# Fitting an antibody to the helices and strands of sulfite reductase

This site on bacterial assimilatory sulfite reductase (NADPH) poses a problem of mixed chemistry. Arginines and carboxylates lie among leucines, aromatic rings and exposed strand backbone, so a binder must cover nonpolar surface while finding partners for the polar groups it takes out of water. Every structure and binding outcome here comes from computational prediction, not measurement.

Target sequence: MIMVGPGTGIAPFRGFLQERQALGHAGRNWLFFGDQHRTDNYYYRDEFEAMAADGLLNRLDLAFSRDQAERVYVQHKMIDYGADLWRWLDDGAHFYVCGDASRMARDVDAALTNIIKKHGGMSEEKAHDYKRELVADKRYVRDVY

Starting antibody Fv: VH: QVQLQESGPGLVKPSETLSLTCTVSGFSVNNAYIHWVRQAPGKGLEWLGVILHSVIKIYNTPFTSRLTISVDTSKNQFSLKLSSVTAADTAVYYCARLDHLTLLHWGQGTLVTVSS VL: EIVLTQSPDFQSVTPKEKVTITCRASQSISKDLHWYQQKPDQSPKLLIKHASELQSGIPSRFSGSGSGTDFTLTINSLEAEDAATYYCQQGFGLKPTFGQGTKLEIK

Co-folded model of the target and the binder:
Amino acid sequence: MIMVGPGTGIAPFRGFLQERQALGHAGRNWLFFGDQHRTDNYYYRDEFEAMAADGLLNRLDLAFSRDQAERVYVQHKMIDYGADLWRWLDDGAHFYVCGDASRMARDVDAALTNIIKKHGGMSEEKAHDYKRELVADKRYVRDVY
Amino acid sequence: QVQLQESGPGLVKPSETLSLTCTVSGFSVNNAYIHWVRQAPGKGLEWLGVILHSVIKIYNTPFTSRLTISVDTSKNQFSLKLSSVTAADTAVYYCARLDHLTLLHWGQGTLVTVSS
Amino acid sequence: EIVLTQSPDFQSVTPKEKVTITCRASQSISKDLHWYQQKPDQSPKLLIKHASELQSGIPSRFSGSGSGTDFTLTINSLEAEDAATYYCQQGFGLKPTFGQGTKLEIK
């Protein structure tokens, strides 16, 4: 499972992953998490370390939008790791977008399309078809929580 | 080009703290996974811990009480401190960068000997 | 902790022979198993990633296979320079582990 969450509390992610584990879902879990500053996330640091200790995470990528001159968001991290993200999708992973931030959701969707095109070797039209199939199969779900 | 280079004291006395640095270039320190791995003479590879995105630190369970991993982003330096060392901590110490979910980039390693 | 058990621990081999090294995981790790070569006084070098993907610059005589718990590294025609210690490593979680190593020597 791949999960993208901007500035929302981390506890819902842990609970979601624990429920999947309890239901016998044995898949890999990759979390993309965005926040403004690295230094403002002391609570998130402890929670991420706890999730890692519990074996709930296989990959974790953090985007701190204001720790540098350029704004860095979760969609930029998705693009940076696009080949690996495509491999997870092609292997059957689910893709969840958490929170209600409509701007982040649009940017994440655009990044997902670009990843499918570039690393999946698809035209724009075929990439949109692929996403529609993910939605139909409940493998691409927005507004989780 | 990605480069990692370990440096340290070579010799440390028992009960003292082993302190190493890993100086890096060719990638964003704030976006990196940097692992520490050691190898006792004639033995296999032992994972010690990782620092992710210069924030999240995860340690191998036996080392949680003795090991501290840190970063100085202004110097492109990662650091490892292992307290209360014994002869069993004699090893070559490596830093390694995760790339495409593999430990692709390794430093050359630095030998630390624990002896009185 | 995910334990990786390699077999054999040691093998003396003749050049041009086929060599097979196995790695067994204590739980399913999908294809998140990587192979490294280490020569004396050198850092480990990535050979095979994600069970079967050959790393750039690695000779084609190396190949990997497996999924789940059972993985194999194959050297189809051993060369003298392949004398080294080989490690499997799981990348399934944030805490990697290594197999104990397999040392290959040339007869």

Numbering runs sequentially along each chain. Antibody residues carry the label VH or VL, and unlabelled residues belong to the target. Each round edits the incumbent, the best design so far, and is judged against it.

## The VH loops and the VL flank

Round 1 changes N to D at VH position 31 and I to L at VH position 58. The pair is predicted to be tolerated, with no real gain, so the incumbent stays. In CDR-H1, the hydrogen bond to K77 becomes a salt bridge, while the CDR-H2 leucine reaches E49 as well as A52. The cost of desolvating a new charge may offset its attraction.

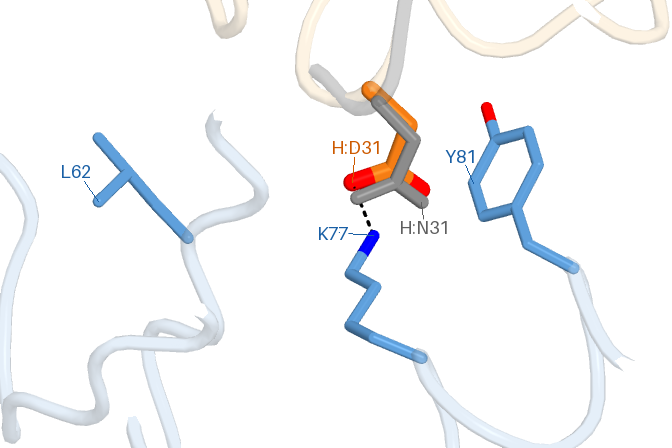
N to D at VH position 31 near L62, K77 and Y81, with the old side chain gray, the new one orange and target residues blue. Dashes in these pictures mark polar contacts in a single prediction; some don't hold up in repeat predictions, and the text doesn't count them.

Round 2 makes three VH edits: N to D at position 30, H to I at position 53 and H to G at position 100. The variant underperforms in silico and is dropped. VH position 30 keeps its hold on R38, and VH position 100, in CDR-H3, only grazes the target either way. The clearest loss is in CDR-H2, where VH H53 hydrogen-bonds to R38 and the backbone of L60 and L62. Isoleucine offers only nonpolar contact with L62 and F64.

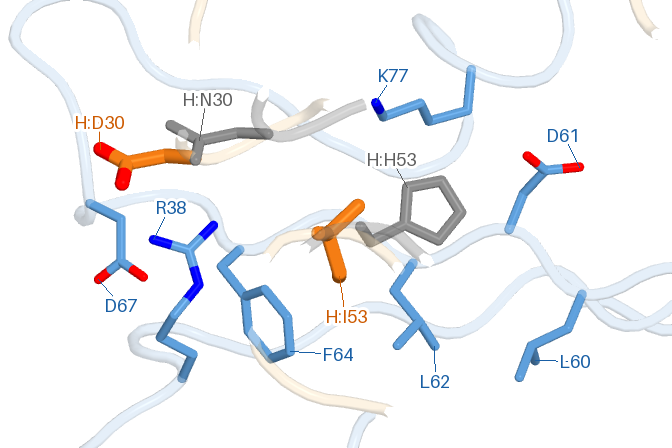
H to I at VH position 53 and N to D at VH position 30, near R38, L62 and F64.

Round 3 rewrites CDR-H2 with H to L at VH position 53, S to W at position 54 and V to D at position 55. It comes out far behind in the prediction and is discarded. The new residues cannot be placed reliably, so contacts offer no explanation. Losing the histidine's bonds and the valine's fit against R38, R45 and F64 plausibly contributes.

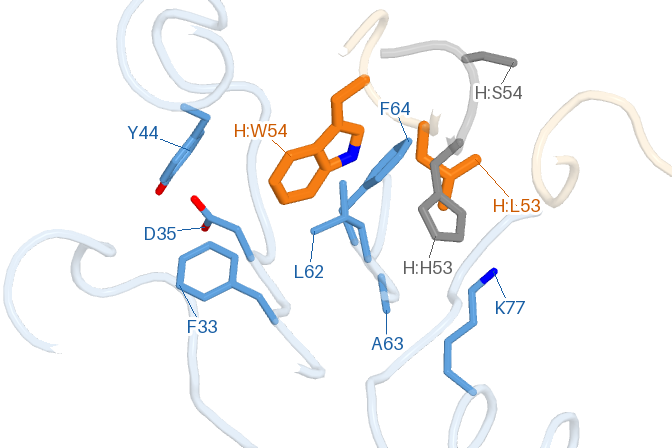
H to L at VH position 53 and S to W at VH position 54, near Y44, L62 and F64.

In round 4, L to W at VH position 98 and H to W at VL position 50 leave the prediction about level, and neither is kept. VH W98 meets R59 and Y81, where leucine only brushes R59, but VH L101 loses R59. In CDR-L2, VL W50 still lies against R87 without the histidine's hydrogen bond. Gains and losses appear to cancel.

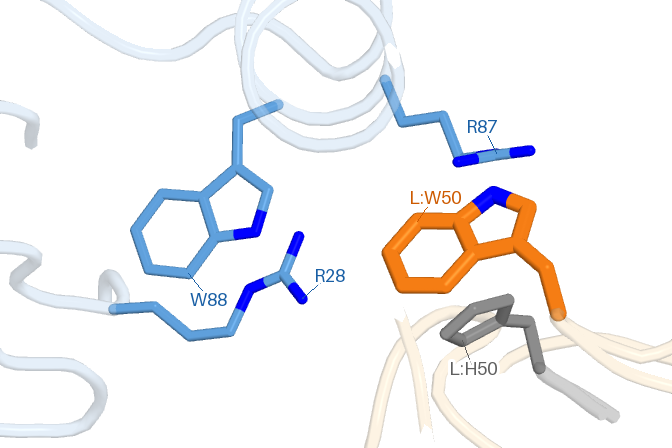
H to W at VL position 50, near R28, R87 and W88.

Round 5 combines H to M at VH position 53, L to N at VH position 101 and H to D at VL position 50. This design is predicted to bind more weakly and is set aside. Methionine loses the bonds to the strand backbone, and asparagine gives up most of the leucine's contact with R59 and D84. The aspartate finds no stable partner: a nearby arginine, here R87, does not guarantee a salt bridge.

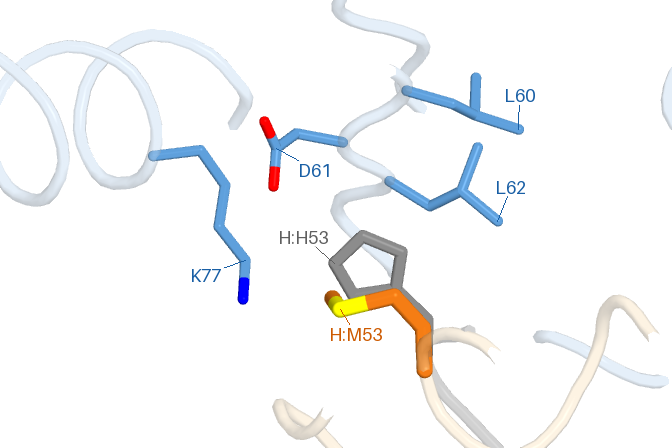
H to M at VH position 53, beside L60, D61 and L62.

Round 6 tries Y to W at VH position 33 and S to N at VH position 54. Together they are predicted to be severely damaging, and the incumbent stands. Neither new residue has a trustworthy modelled position. VH Y33 rests against R59 and hydrogen-bonds to the L60 backbone, an arrangement that a bulkier indole may be unable to reproduce.

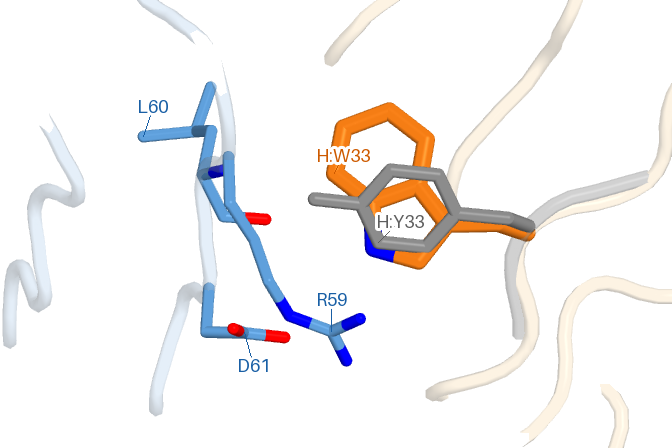
Y to W at VH position 33, laid onto the earlier design's pose beside R59, L60 and D61.

Round 7 pairs N to Q at VH position 31 with L to W at VH position 98. It roughly ties in silico and is not adopted. Glutamine preserves the hydrogen bond to K77, while the tryptophan this time makes no lasting contact. Elsewhere, VH H100 gains Y81 and VL H50 loses its bond to R87.

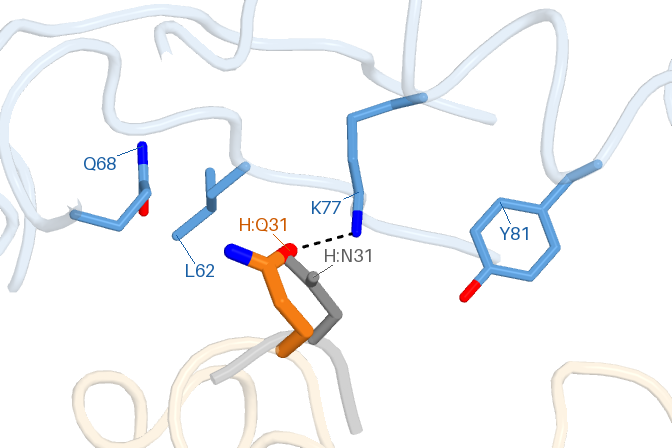
N to Q at VH position 31, near Q68, K77 and Y81.

## Around R59 and its neighbors

Round 8 introduces V to I at VH position 55, L to A at VH position 98 and L to F at VL position 94. The variant outperforms the incumbent in silico and replaces it. In CDR-L3, phenylalanine keeps the leucine's contacts with A52, L57, N58 and R59 and extends to L60. The isoleucine has the valine's partners, and the alanine stays clear of the target. Nearby, VH H100 takes over R59 from VH L101, and VL K95 reaches A53. Broader coverage by the ring is a plausible cause, though no edit is isolated.

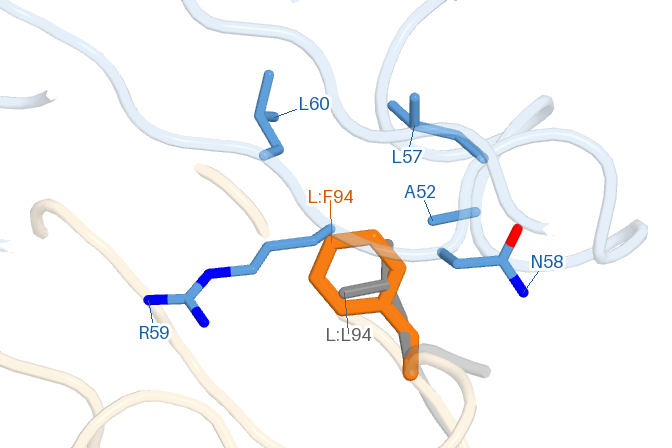
L to F at VL position 94, among A52, L57, N58, R59 and L60.

Round 9 changes H to D at VH position 100 and H to Q at VL position 50. Predicted binding is much weaker, so both are dropped. The aspartate turns contact with R59 into a salt bridge but also sits near D84, where repulsion may outweigh the benefit. Glutamine loses the hydrogen bond to R87, a loss tolerated in round 4.

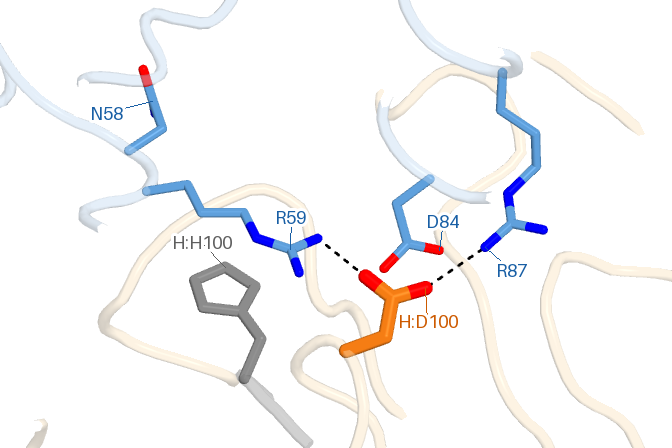
H to D at VH position 100, near R59, D84 and R87.

## The L60 to F64 strand and the rim

With H to F at VH position 53 and E to Y at VL position 53, round 10 comes out ahead in the prediction and supplies the next incumbent. Phenylalanine gives up the histidine's bond to the L62 backbone but spreads across L60, D61 and L62, while its own backbone bonds to R38. The VL tyrosine trades a salt bridge with R87 for packing against it. Given the earlier aliphatic variants, a flat ring may matter more at VH position 53 than side-chain hydrogen bonding.

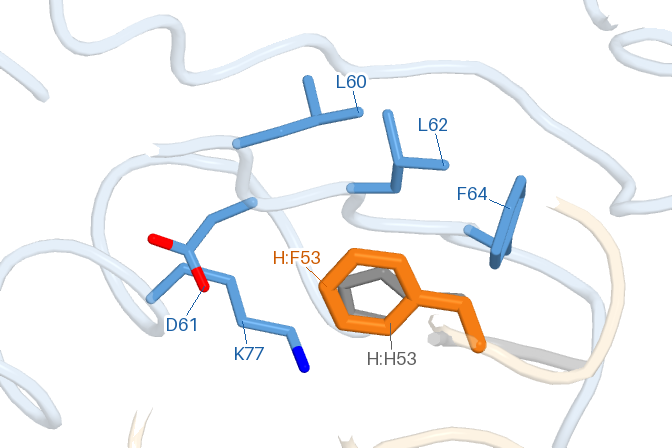
H to F at VH position 53, beside L60, D61, L62 and F64.

Round 11 makes F to Y at VH position 53 and L to Q at VH position 101. The result is predicted to bind more tightly, and both edits carry forward. Tyrosine lies along D61, L62 and F64 and hydrogen-bonds to D61 and the L62 backbone, although the R38 bond goes, as does that between VH N31 and K77. VH position 101 remains marginal, so the likelier source of the gain is a ring that also satisfies polar groups.

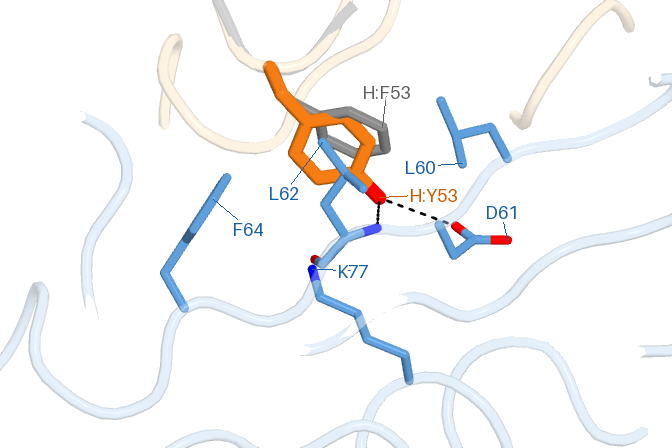
F to Y at VH position 53, beside D61, L62 and F64.

Round 12, Y to G at VH position 33 with S to G at VL position 30, falls behind in the prediction and is not kept. The tyrosine's bond to the L60 backbone disappears, along with the CDR-L1 serine's contact with R28 and bond to D91. VL D32 also loses its salt bridge to R59. New hydrogen bonds elsewhere, to Y81 and R59, apparently do not compensate.

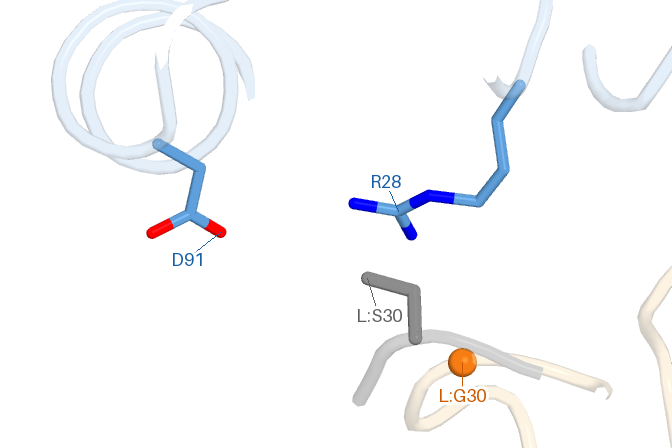
S to G at VL position 30, near R28 and D91.

Round 13 restores two starting residues through Y to H at VH position 53 and F to L at VL position 94. The reversal is predicted to be damaging, and the incumbent holds. Histidine keeps the L62 backbone bond but lacks the D61 bond and the F64 contact, while leucine falls short of R59 and L60. This supports the larger rings jointly, without separating their contributions.

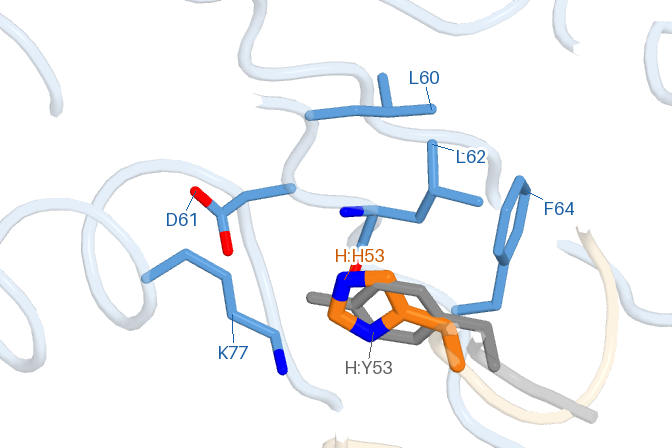
Y to H at VH position 53, beside D61, L62 and F64.

## CDR-H3 and the surface near Y81

Round 14 changes H to W at VH position 100 and Y to S at VL position 53. It underperforms badly in silico and is discarded. In the incumbent, VH H100 now nestles among W30, R59, D61 and Y81 and hydrogen-bonds to D61. Tryptophan retains only R59, perhaps because it is too large. The serine also loses R87, so both edits may contribute.

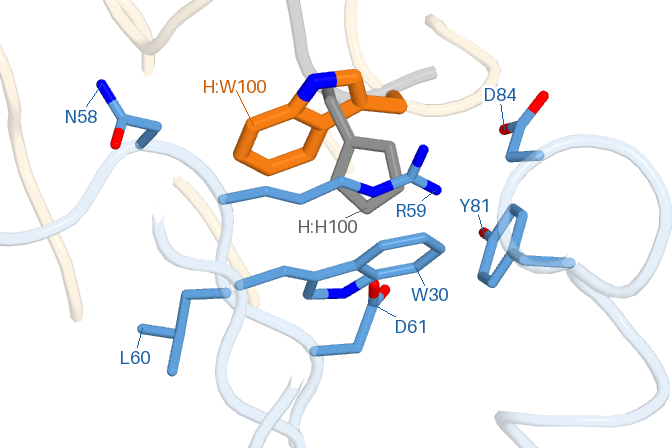
H to W at VH position 100, near W30, R59, D61 and Y81.

Round 15 brings D to Y at VH position 99, H to Y at VH position 100 and Y to W at VL position 53. The variant is predicted to bind far more weakly and goes no further. VH position 99 loses Y81, and VH Y100 touches R59, Y81 and D84 but misses W30 and D61. The VL tryptophan keeps R87, which points toward CDR-H3 as the trouble.

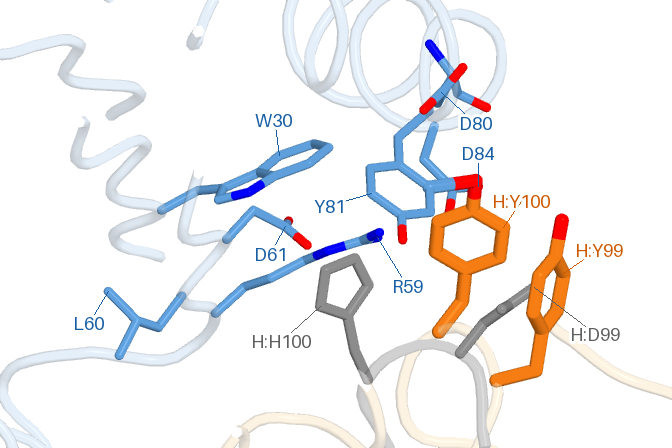
H to Y at VH position 100 and D to Y at VH position 99, near W30, R59, Y81 and D84.

Round 16 combines Y to L at VH position 53, H to M at VH position 100 and F to H at VL position 92. The prediction puts it far behind the incumbent, which stays. Neither leucine nor methionine can replace the side-chain hydrogen bonds to D61, and methionine also loses W30 and Y81. VL H92 preserves the contacts with R28 and N58, making the VH edits the likelier cause.

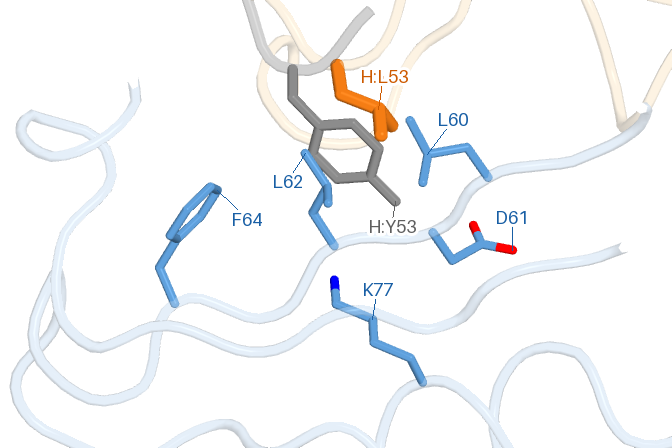
Y to L at VH position 53, beside L60, D61 and L62.

## The whole interface

The best design is the one from round 11, carrying the edits of rounds 8, 10 and 11. It far outperforms the start in silico, and its interface is modelled with confidence.

Final Fv: VH: QVQLQESGPGLVKPSETLSLTCTVSGFSVNNAYIHWVRQAPGKGLEWLGVILYSIIKIYNTPFTSRLTISVDTSKNQFSLKLSSVTAADTAVYYCARADHQTLLHWGQGTLVTVSS VL: EIVLTQSPDFQSVTPKEKVTITCRASQSISKDLHWYQQKPDQSPKLLIKHASYLQSGIPSRFSGSGSGTDFTLTINSLEAEDAATYYCQQGFGFKPTFGQGTKLEIK

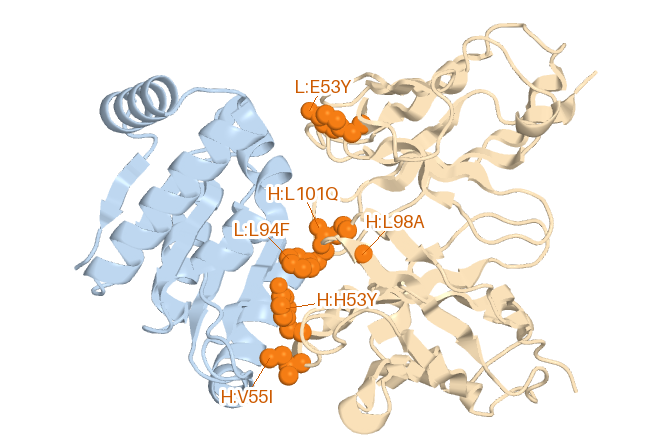
The final complex, with the target pale blue, the binder pale orange and side chains that differ from the start as orange spheres.

Because edits always come in groups, preferences at single positions are inferences. The predictions favor an aromatic ring at VH position 53, ideally tyrosine, which both covers and hydrogen-bonds to the strand. They favor histidine at VH position 100, compact and able to bond to D61, and phenylalanine at VL position 94, spanning A52 and L57 to L60. Around these, they support keeping VH Y33 for the L60 backbone, VL Y53 against R87, and VL S30 and VL D32 beside R28.

VH positions 31, 58 and 98 appear more forgiving. The predictions argue against aliphatic residues at VH position 53, glycine or tryptophan at VH position 33, and every replacement tried for VH H100, including an acid that pairs with R59 only by approaching D84.